# Tuning a minibinder against an actinomycete EVE domain-containing protein

The surface this binder covers centres on a helical stretch of the target, where tyrosine and phenylalanine rings lie alongside arginines, with loops nearby. The target is an EVE domain-containing protein from Actinomycetes, possibly just one domain of it, and the binder is a 92-residue miniprotein.

Target sequence: MGCGEAPAREEAVAPERAWLGVVSADHARRASRYGWIQLNHGDRRNLVRLRRGDGFVFYSPTEHRGGREKLRAFTALGTVADDEPRLADEVVDMGERGTLRPWRRTVDFLPVHAVALHAVTHELLLTRDRNWGYQLRFGLVPLAVADFEVLRGAMER

Starting binder: GMTEEQFEQLVDYIAYVLRGDKKGLRMFLKAKKAADKGDFEGAKKTMIKLMVYIDKVHNEDDEEPYTEEDFEELFKGVNIKKFIKLIYKLLQ

The predicted pose of the binder on its target:
């Protein structure tokens, strides 16, 4: 039967670098639907660290931004698909400010499902140090390629 | 253990927060004063208190702030003189 599939873009090929971005789950779903990422409230600071071909995964401590209900799940995963940050063409209404054009990167997100942190934490280098979670406050965290591959495997199942 | 990349991210984060937090800046300058006098243990203690403060006030993503004990572990092996110097440089 013709699975006539275009090459799977060689998803089995590991990237050379990977990153974990921290956003709410509802943000991650919107971002993955539209194929971009936005970090640190639309700021460019962390986006400049990403390069085309880097693995990227969202981690979501909560379902909604500012919400108190804990989720603690990996929620989207893909590959950085552009060379530099770009201002969005759209203007986002930020209340009394009136307008804000956030900085974004393009990411080719894979069709994956969310995976709870507790389900995979024993396989991750990320979570081995007692204080690993403090890095999440930075919004973008370097991620070992081995961890990216563990997450890709878990999230594709 | 903190990697070089984690160390740099932490420096940037603190400098960013302190630009908008007058109380935090005063606490940082107290730690810097101690470090300038060679009191690196006092400087480290003051920086840990600052980190507890920042984590209470500026941590929107974690409902359980880190304790002094957590930060003592985080700072194990950290060159406090270098840490303070780099933060100060970014605040100039």
């Amino acid at each position: 039967m013709g699975c006539g599939e275009a090459p799977a873009r060689e998803e089995a090929v590991a990237p050379e670098r990977a990153w974990l971005g921290v956003v709410s789950a509802d943000h991650a779903r919107r971002a993955s639907r539209y194929g971009w990422i936005q970090l640190n409230h639309g700021d460019r600071r962390n986006l400049v660290r990403l390069r085309r071909g880097d693995g990227f995964v969202f981690y979501s401590p909560t379902e909604h931004r500012g919400g108190r209900e804990k989720l603690r799940a990996f929620t989207a995963l893909g590959t950085v698909a552009d060379d530099e940050p770009r201002l969005a063409d759209e203007v986002v209404d930020m209340g009394e400010r009136g307008t804000l054009r956030p900085w974004r990167r393009t990411v080719d997100f894979l069709p994956v499902h969310a995976v709870a942190l507790h389900a995979v934490t024993h396989e991750l280098l990320l979570t081995r140090d007692r204080n690993w979670g403090y890095q999440l406050r930075f919004g973008l965290v370097p991620l070992a390629v081995a961890d990216f591959e563990v997450l890709r495997g878990a999230m594709e199942r | 253990g903190m990697t070089e990349e984690q160390f740099e991210q932490l420096v940037d984060y603190i400098a960013y927060v302190l630009r908008g937090d007058k109380k935090g800046l005063r606490m940082f300058l107290k730690a810097k004063k101690a470090a300038d006098k060679g009191d690196f243990e006092g400087a480290k203690k003051t920086m840990i208190k600052l980190m507890v403060y920042i984590d209470k006030v500026h941590n929107e993503d974690d409902e359980e702030p880190y304790t002094e004990e957590d930060f003592e572990e985080l700072f194990k092996g950290v060159n406090i003189k270098k840490f303070i110097k780099l933060i100060y440089k970014l605040l100039q």

Every verdict on binding here, like every structure, is computed rather than measured. Each mutant is made from the best binder so far, called the template, and compared with it.

## 1. Asp55Asn

Predicted binding strength for Asp55Asn is lower than for the template. Asp55, in binder helix 3, forms a salt bridge with target Arg137, and asparagine keeps the size while removing the charge. Losing that pairing is the likely cause, though the mutant cannot be placed reliably on the target.

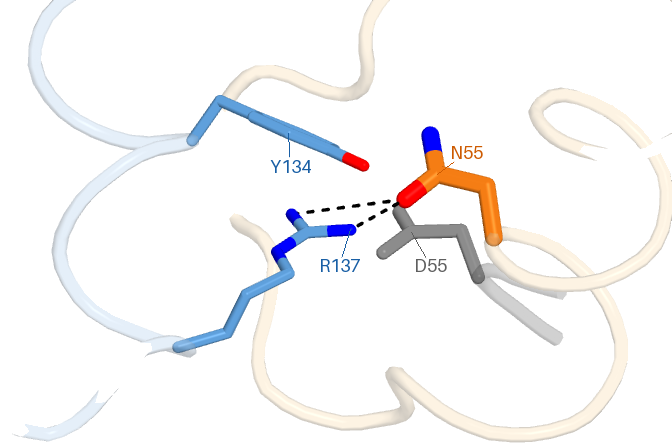
Asp55Asn, with the old side chain in gray, the new one in orange, and target Tyr134 and Arg137 in blue. In every panel, a dashed line is a polar contact in that particular model; the text counts only contacts that most of the models share.

## 2. Asp61Phe

In this model, Asp61Phe appears to leave the binder far better at binding. The loop aspartate only grazes target Pro61, whereas phenylalanine lies against target Val22, Val23, Ser24 and Pro61, and its backbone hydrogen bonds to target Lys70. Covering this partly nonpolar patch probably helps. This mutant becomes the template.

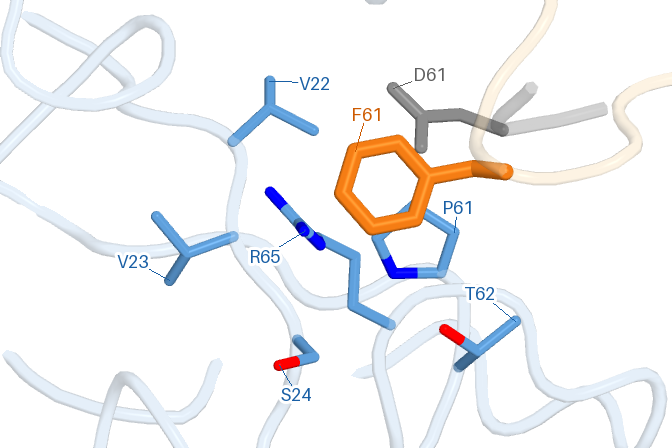
Asp61Phe with target Val22, Val23, Ser24 and Pro61.

## 3. Glu63Leu

With Glu63Leu, affinity is predicted to increase greatly. The glutamate, in the same loop, hardly engages the target, while leucine nestles against target Pro61, Leu136 and Arg137, whose hydrocarbon portions plausibly suit it. The binder also shifts, moving its Phe61 off target Pro61 and onto target Asn40, Arg137 and Gly139. Leu63 is carried forward.

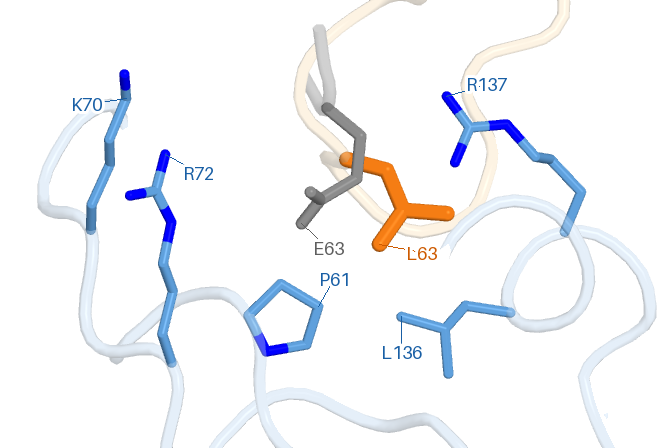
Glu63Leu with target Pro61, Leu136 and Arg137.

## 4. Gln6Val

With Gln6Val, the binder is expected to bind about as tightly. This helix 1 position loses its hydrogen bond to target Gln135 but still rests against that residue, suggesting that the bond contributes little. The template keeps Gln6.

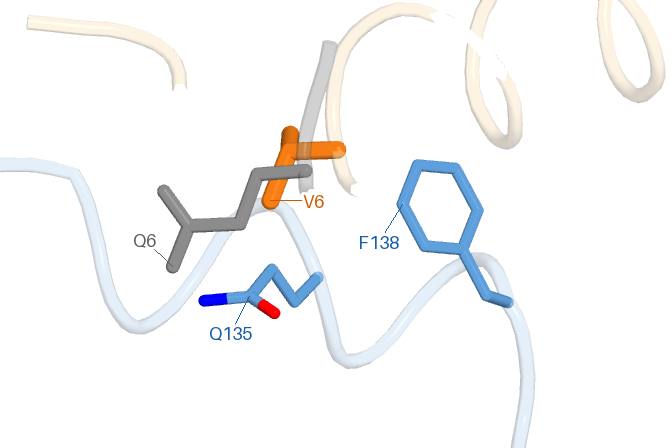
Gln6Val with target Gln135 and Phe138.

## 5. Leu10Ser and Tyr16Asp

Computed binding strength for Leu10Ser with Tyr16Asp is higher than for the template. In helix 1, serine retains leucine's contacts with target Tyr134 and Phe138 and adds a hydrogen bond to the tyrosine. Asp16 forms a salt bridge with target Arg45, which the old ring only brushed, and binder Asp70 pairs with target Arg130. Either mutation could be responsible, and both are kept.

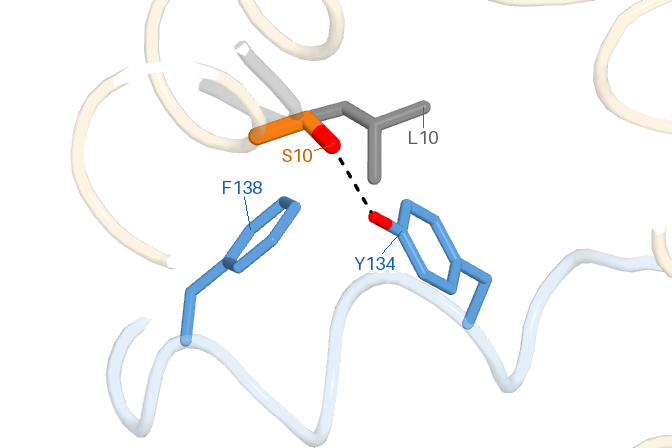
Leu10Ser with target Tyr134 and Phe138.

## 6. Phe61Asp

Phe61Asp appears to leave modelled binding no better or worse. Aspartate gives up the ring's contacts with target Arg137 and Gly139, stays against target Val22 and hydrogen bonds to target His41. Given the large gain in mutant 2, the ring's value seems to depend on context, perhaps because Leu63 now anchors the binder's loop. Phe61 stays.

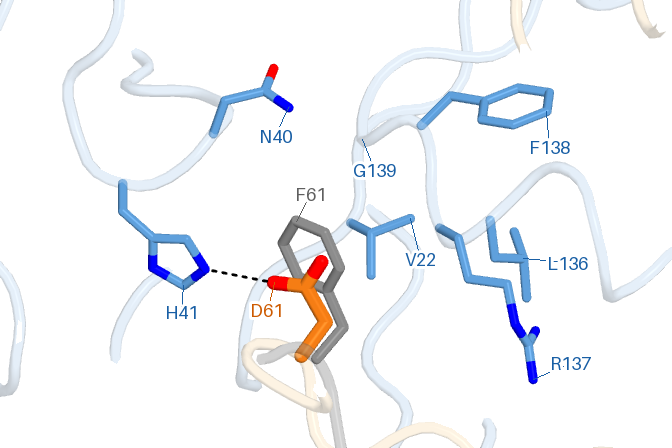
Phe61Asp with target Val22, His41, Arg137 and Gly139.

## 7. Leu63Gln

Predicted affinity falls sharply with Leu63Gln. Glutamine still meets target Pro61 but loses target Leu136 and Arg137, and binder Ser10 comes away from target Phe138. Like the earlier glutamate, a polar side chain seems poorly matched to this greasy spot. The template is unchanged.

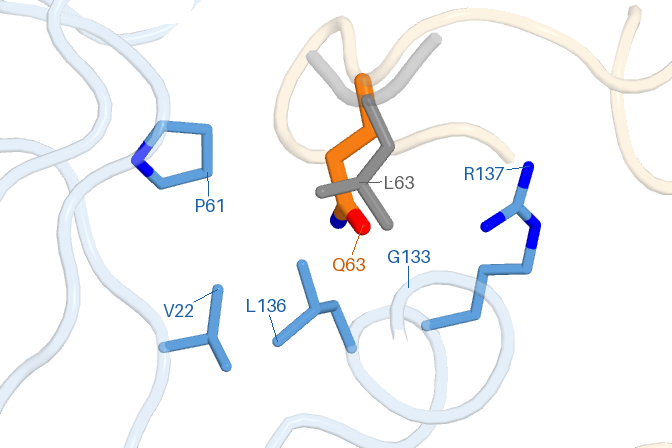
Leu63Gln with target Pro61, Leu136 and Arg137.

## 8. Tyr13Trp and Leu63Phe

With Tyr13Trp and Leu63Phe, the binder is expected to bind much less tightly. Trp13, in helix 1, lies on target Arg137 and Phe138 as tyrosine did. Phe63 retains target Leu136 and Arg137 but loses Pro61, and binder Tyr66 no longer rests on target Asn131. The larger rings may fit badly, but their effects cannot be separated. Neither is kept.

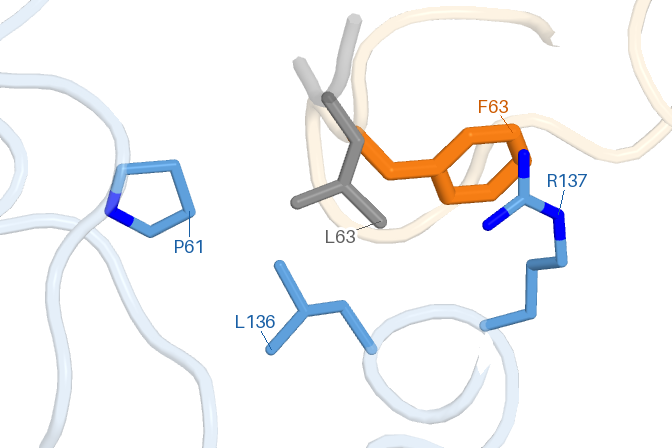
Leu63Phe with target Pro61, Leu136 and Arg137.

## 9. Ser10Tyr and Phe71Met

Modelled binding strength for Ser10Tyr with Phe71Met is lower than for the template. Tyr10 still touches target Tyr134 and Phe138 but lacks serine's hydrogen bond. In helix 4, Met71 puts a flexible chain in place of a ring against target Tyr134. Either change might cost something, and both are dropped.

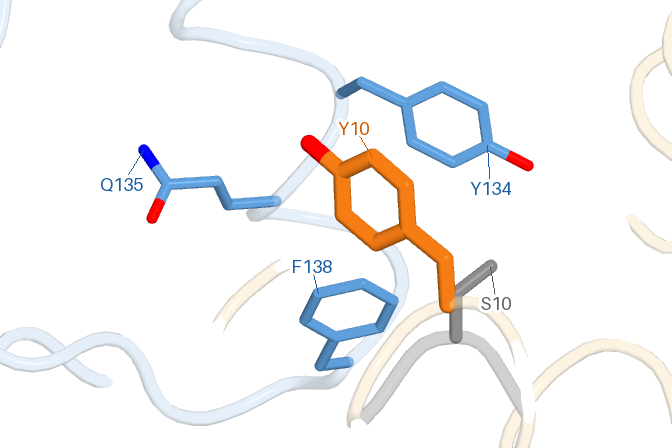
Ser10Tyr with target Tyr134, Gln135 and Phe138.

## 10. Glu60Leu

In this model, Glu60Leu makes little difference to binding. The loop glutamate hydrogen bonds to target His41, and leucine maintains a link through its backbone, which may make the side chain dispensable. Glu60 remains.

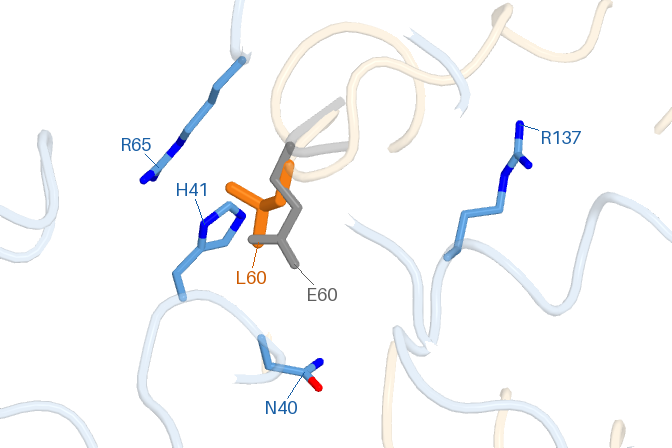
Glu60Leu with target Asn40 and His41.

## 11. Asp62Glu and Tyr66Phe

With Asp62Glu and Tyr66Phe, affinity is predicted to stay put. Both loop positions lose hydrogen bonds to the target backbone, the first at Gly66 and the second at Asn131 and Tyr134. Their packing survives, and binder Phe66 also reaches target Gly133, so close fit may matter more here than those bonds. Neither mutation is adopted.

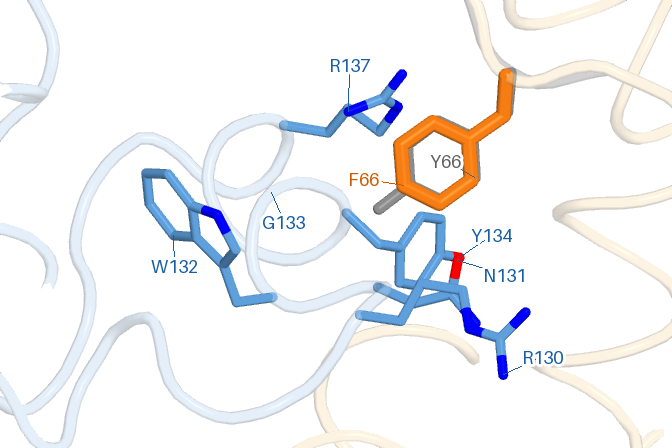
Tyr66Phe with target Asn131, Gly133, Tyr134 and Arg137.

## 12. Pro65Asp

The Pro65Asp mutant is expected to bind about as tightly as the template. Either loop residue merely skims target Arg137, so the added charge finds no salt bridge. Elsewhere, new hydrogen bonds near the binder's N-terminus may offset contacts lost by its Gln6 and Phe61. Pro65 stays.

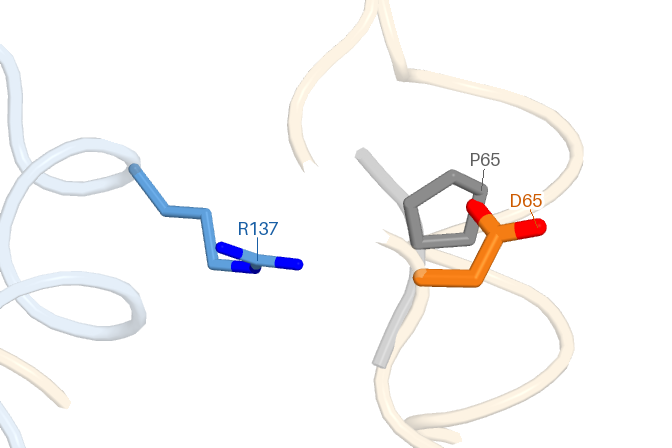
Pro65Asp with target Arg137.

## 13. Asp55Tyr

Predicted binding strength for Asp55Tyr is below the template's. Tyrosine packs and hydrogen bonds with target Tyr134 and Arg137, but the salt bridge disappears, and binder Ser10 and Met51 stop packing against that target tyrosine. Together with Asp55Asn, this suggests that the negative charge matters. Asp55 is retained.

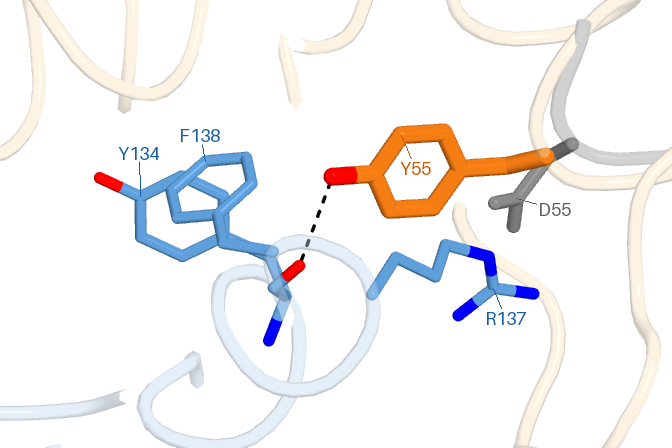
Asp55Tyr with target Tyr134, Arg137 and Phe138.

## 14. Gln6Val and Gln9Trp

In this model, Gln6Val with Gln9Trp appears to improve binding. In helix 1, Gln9 touches only target Phe138, whereas tryptophan spreads across target Trp19, Arg49, Phe138, Leu140 and Pro142. Val6 trades a hydrogen bond for packing against target Tyr134 and Gln135. Valine alone was neutral on an earlier template, so the broad indole probably supplies most of the gain. Both join the template.

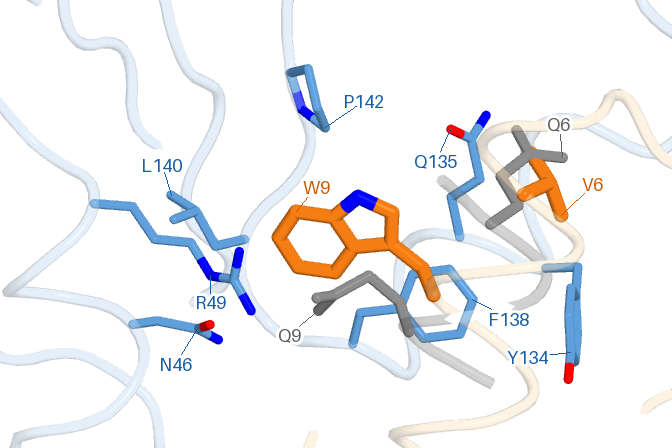
Gln9Trp and Gln6Val with target Arg49, Tyr134, Gln135, Phe138, Leu140 and Pro142.

## 15. Glu5Leu and Glu60Gln

Computed affinity holds steady with Glu5Leu and Glu60Gln. Leu5, in helix 1, leans on target Pro142 as glutamate did. Gln60 loses packing against target His41 but keeps the backbone hydrogen bond. Neither charge seems essential, and the template stands.

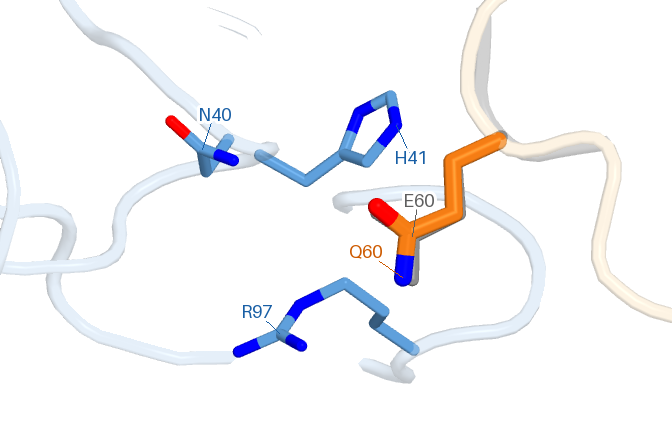
Glu60Gln with target Asn40, His41 and Arg97.

## 16. Glu5Gly and Phe61Leu

With Glu5Gly and Phe61Leu, the binder is expected to bind less tightly. Glycine abandons target Pro142 and may loosen helix 1. Leu61 keeps target Val22 but exchanges Asn40, Arg137 and Gly139 for Val23, Ser24, Pro61 and Arg65, while the binder loop's hydrogen bonds rearrange. Neither mutation can be blamed alone, and neither is kept.

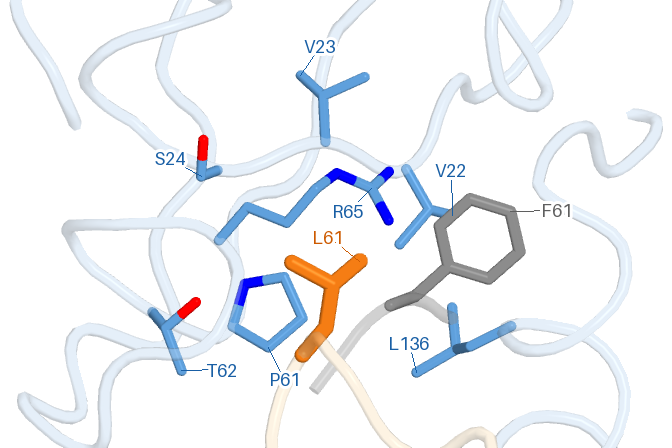
Phe61Leu with target Val22, Val23, Ser24, Pro61 and Arg65.

## 17. Asp16Glu and Ile54Phe

Predicted binding strength for Asp16Glu with Ile54Phe is level with the template. Glutamate preserves the salt bridge to target Arg45, though it approaches the like charge of target Asp43. Position 54, in binder helix 3, makes no lasting target contact with either side chain. The template is unchanged.

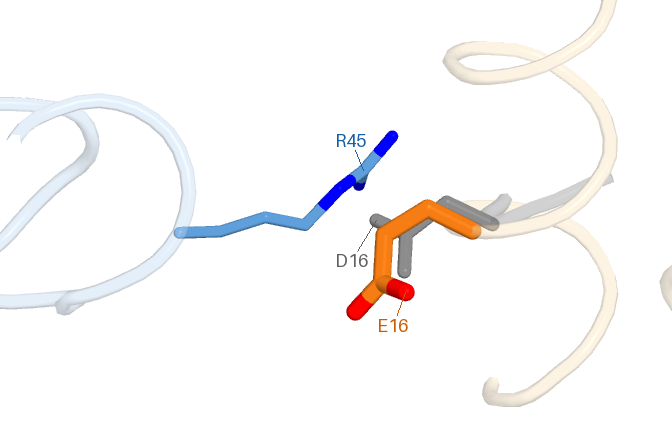
Asp16Glu with target Arg45.

## What this target wants

The best design is mutant 14, predicted to bind far better than the start, with a confidently modelled interface. It carries Gln6Val, Gln9Trp, Leu10Ser, Tyr16Asp, Asp61Phe and Glu63Leu.

Final binder: GMTEEVFEWSVDYIADVLRGDKKGLRMFLKAKKAADKGDFEGAKKTMIKLMVYIDKVHNEFDLEPYTEEDFEELFKGVNIKKFIKLIYKLLQ

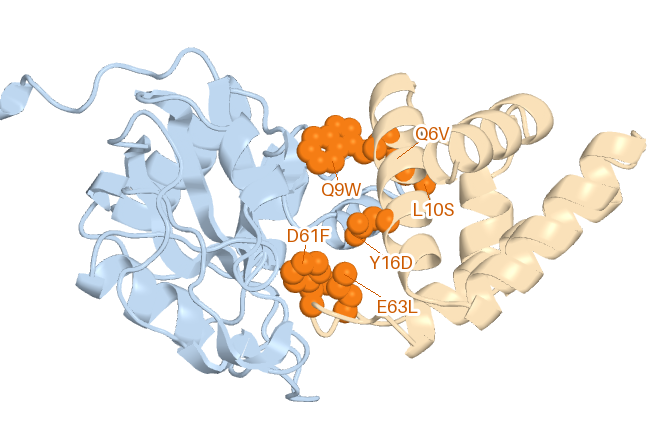
The final complex, with the target in pale blue, the binder in pale orange and side chains that differ from the start as orange spheres.

The predictions favor a binder that surrounds target Tyr134, Arg137 and Phe138. The clearest preferences are leucine at binder position 63, against target Pro61 and Leu136, and aspartate at binder position 55, facing target Arg137. Phenylalanine at binder position 61 helps greatly at first, but aspartate matches it on a later template.

Along helix 1, the predictions favor a broad aromatic at 9, a small hydrogen-bonding residue at 10 and an acid at 16 for target Arg45, although this evidence comes from paired mutations. Binder Tyr13, Met51, Tyr66, Phe71 and Leu74 complete the packing around the target's rings, while binder positions 6, 60, 62 and 65 tolerate the changes tried.

The modelled results argue against neutralizing binder position 55 or making 63 polar. They also disfavor three combinations: larger rings at 13 and 63, Tyr10 with Met71, and Gly5 with Leu61.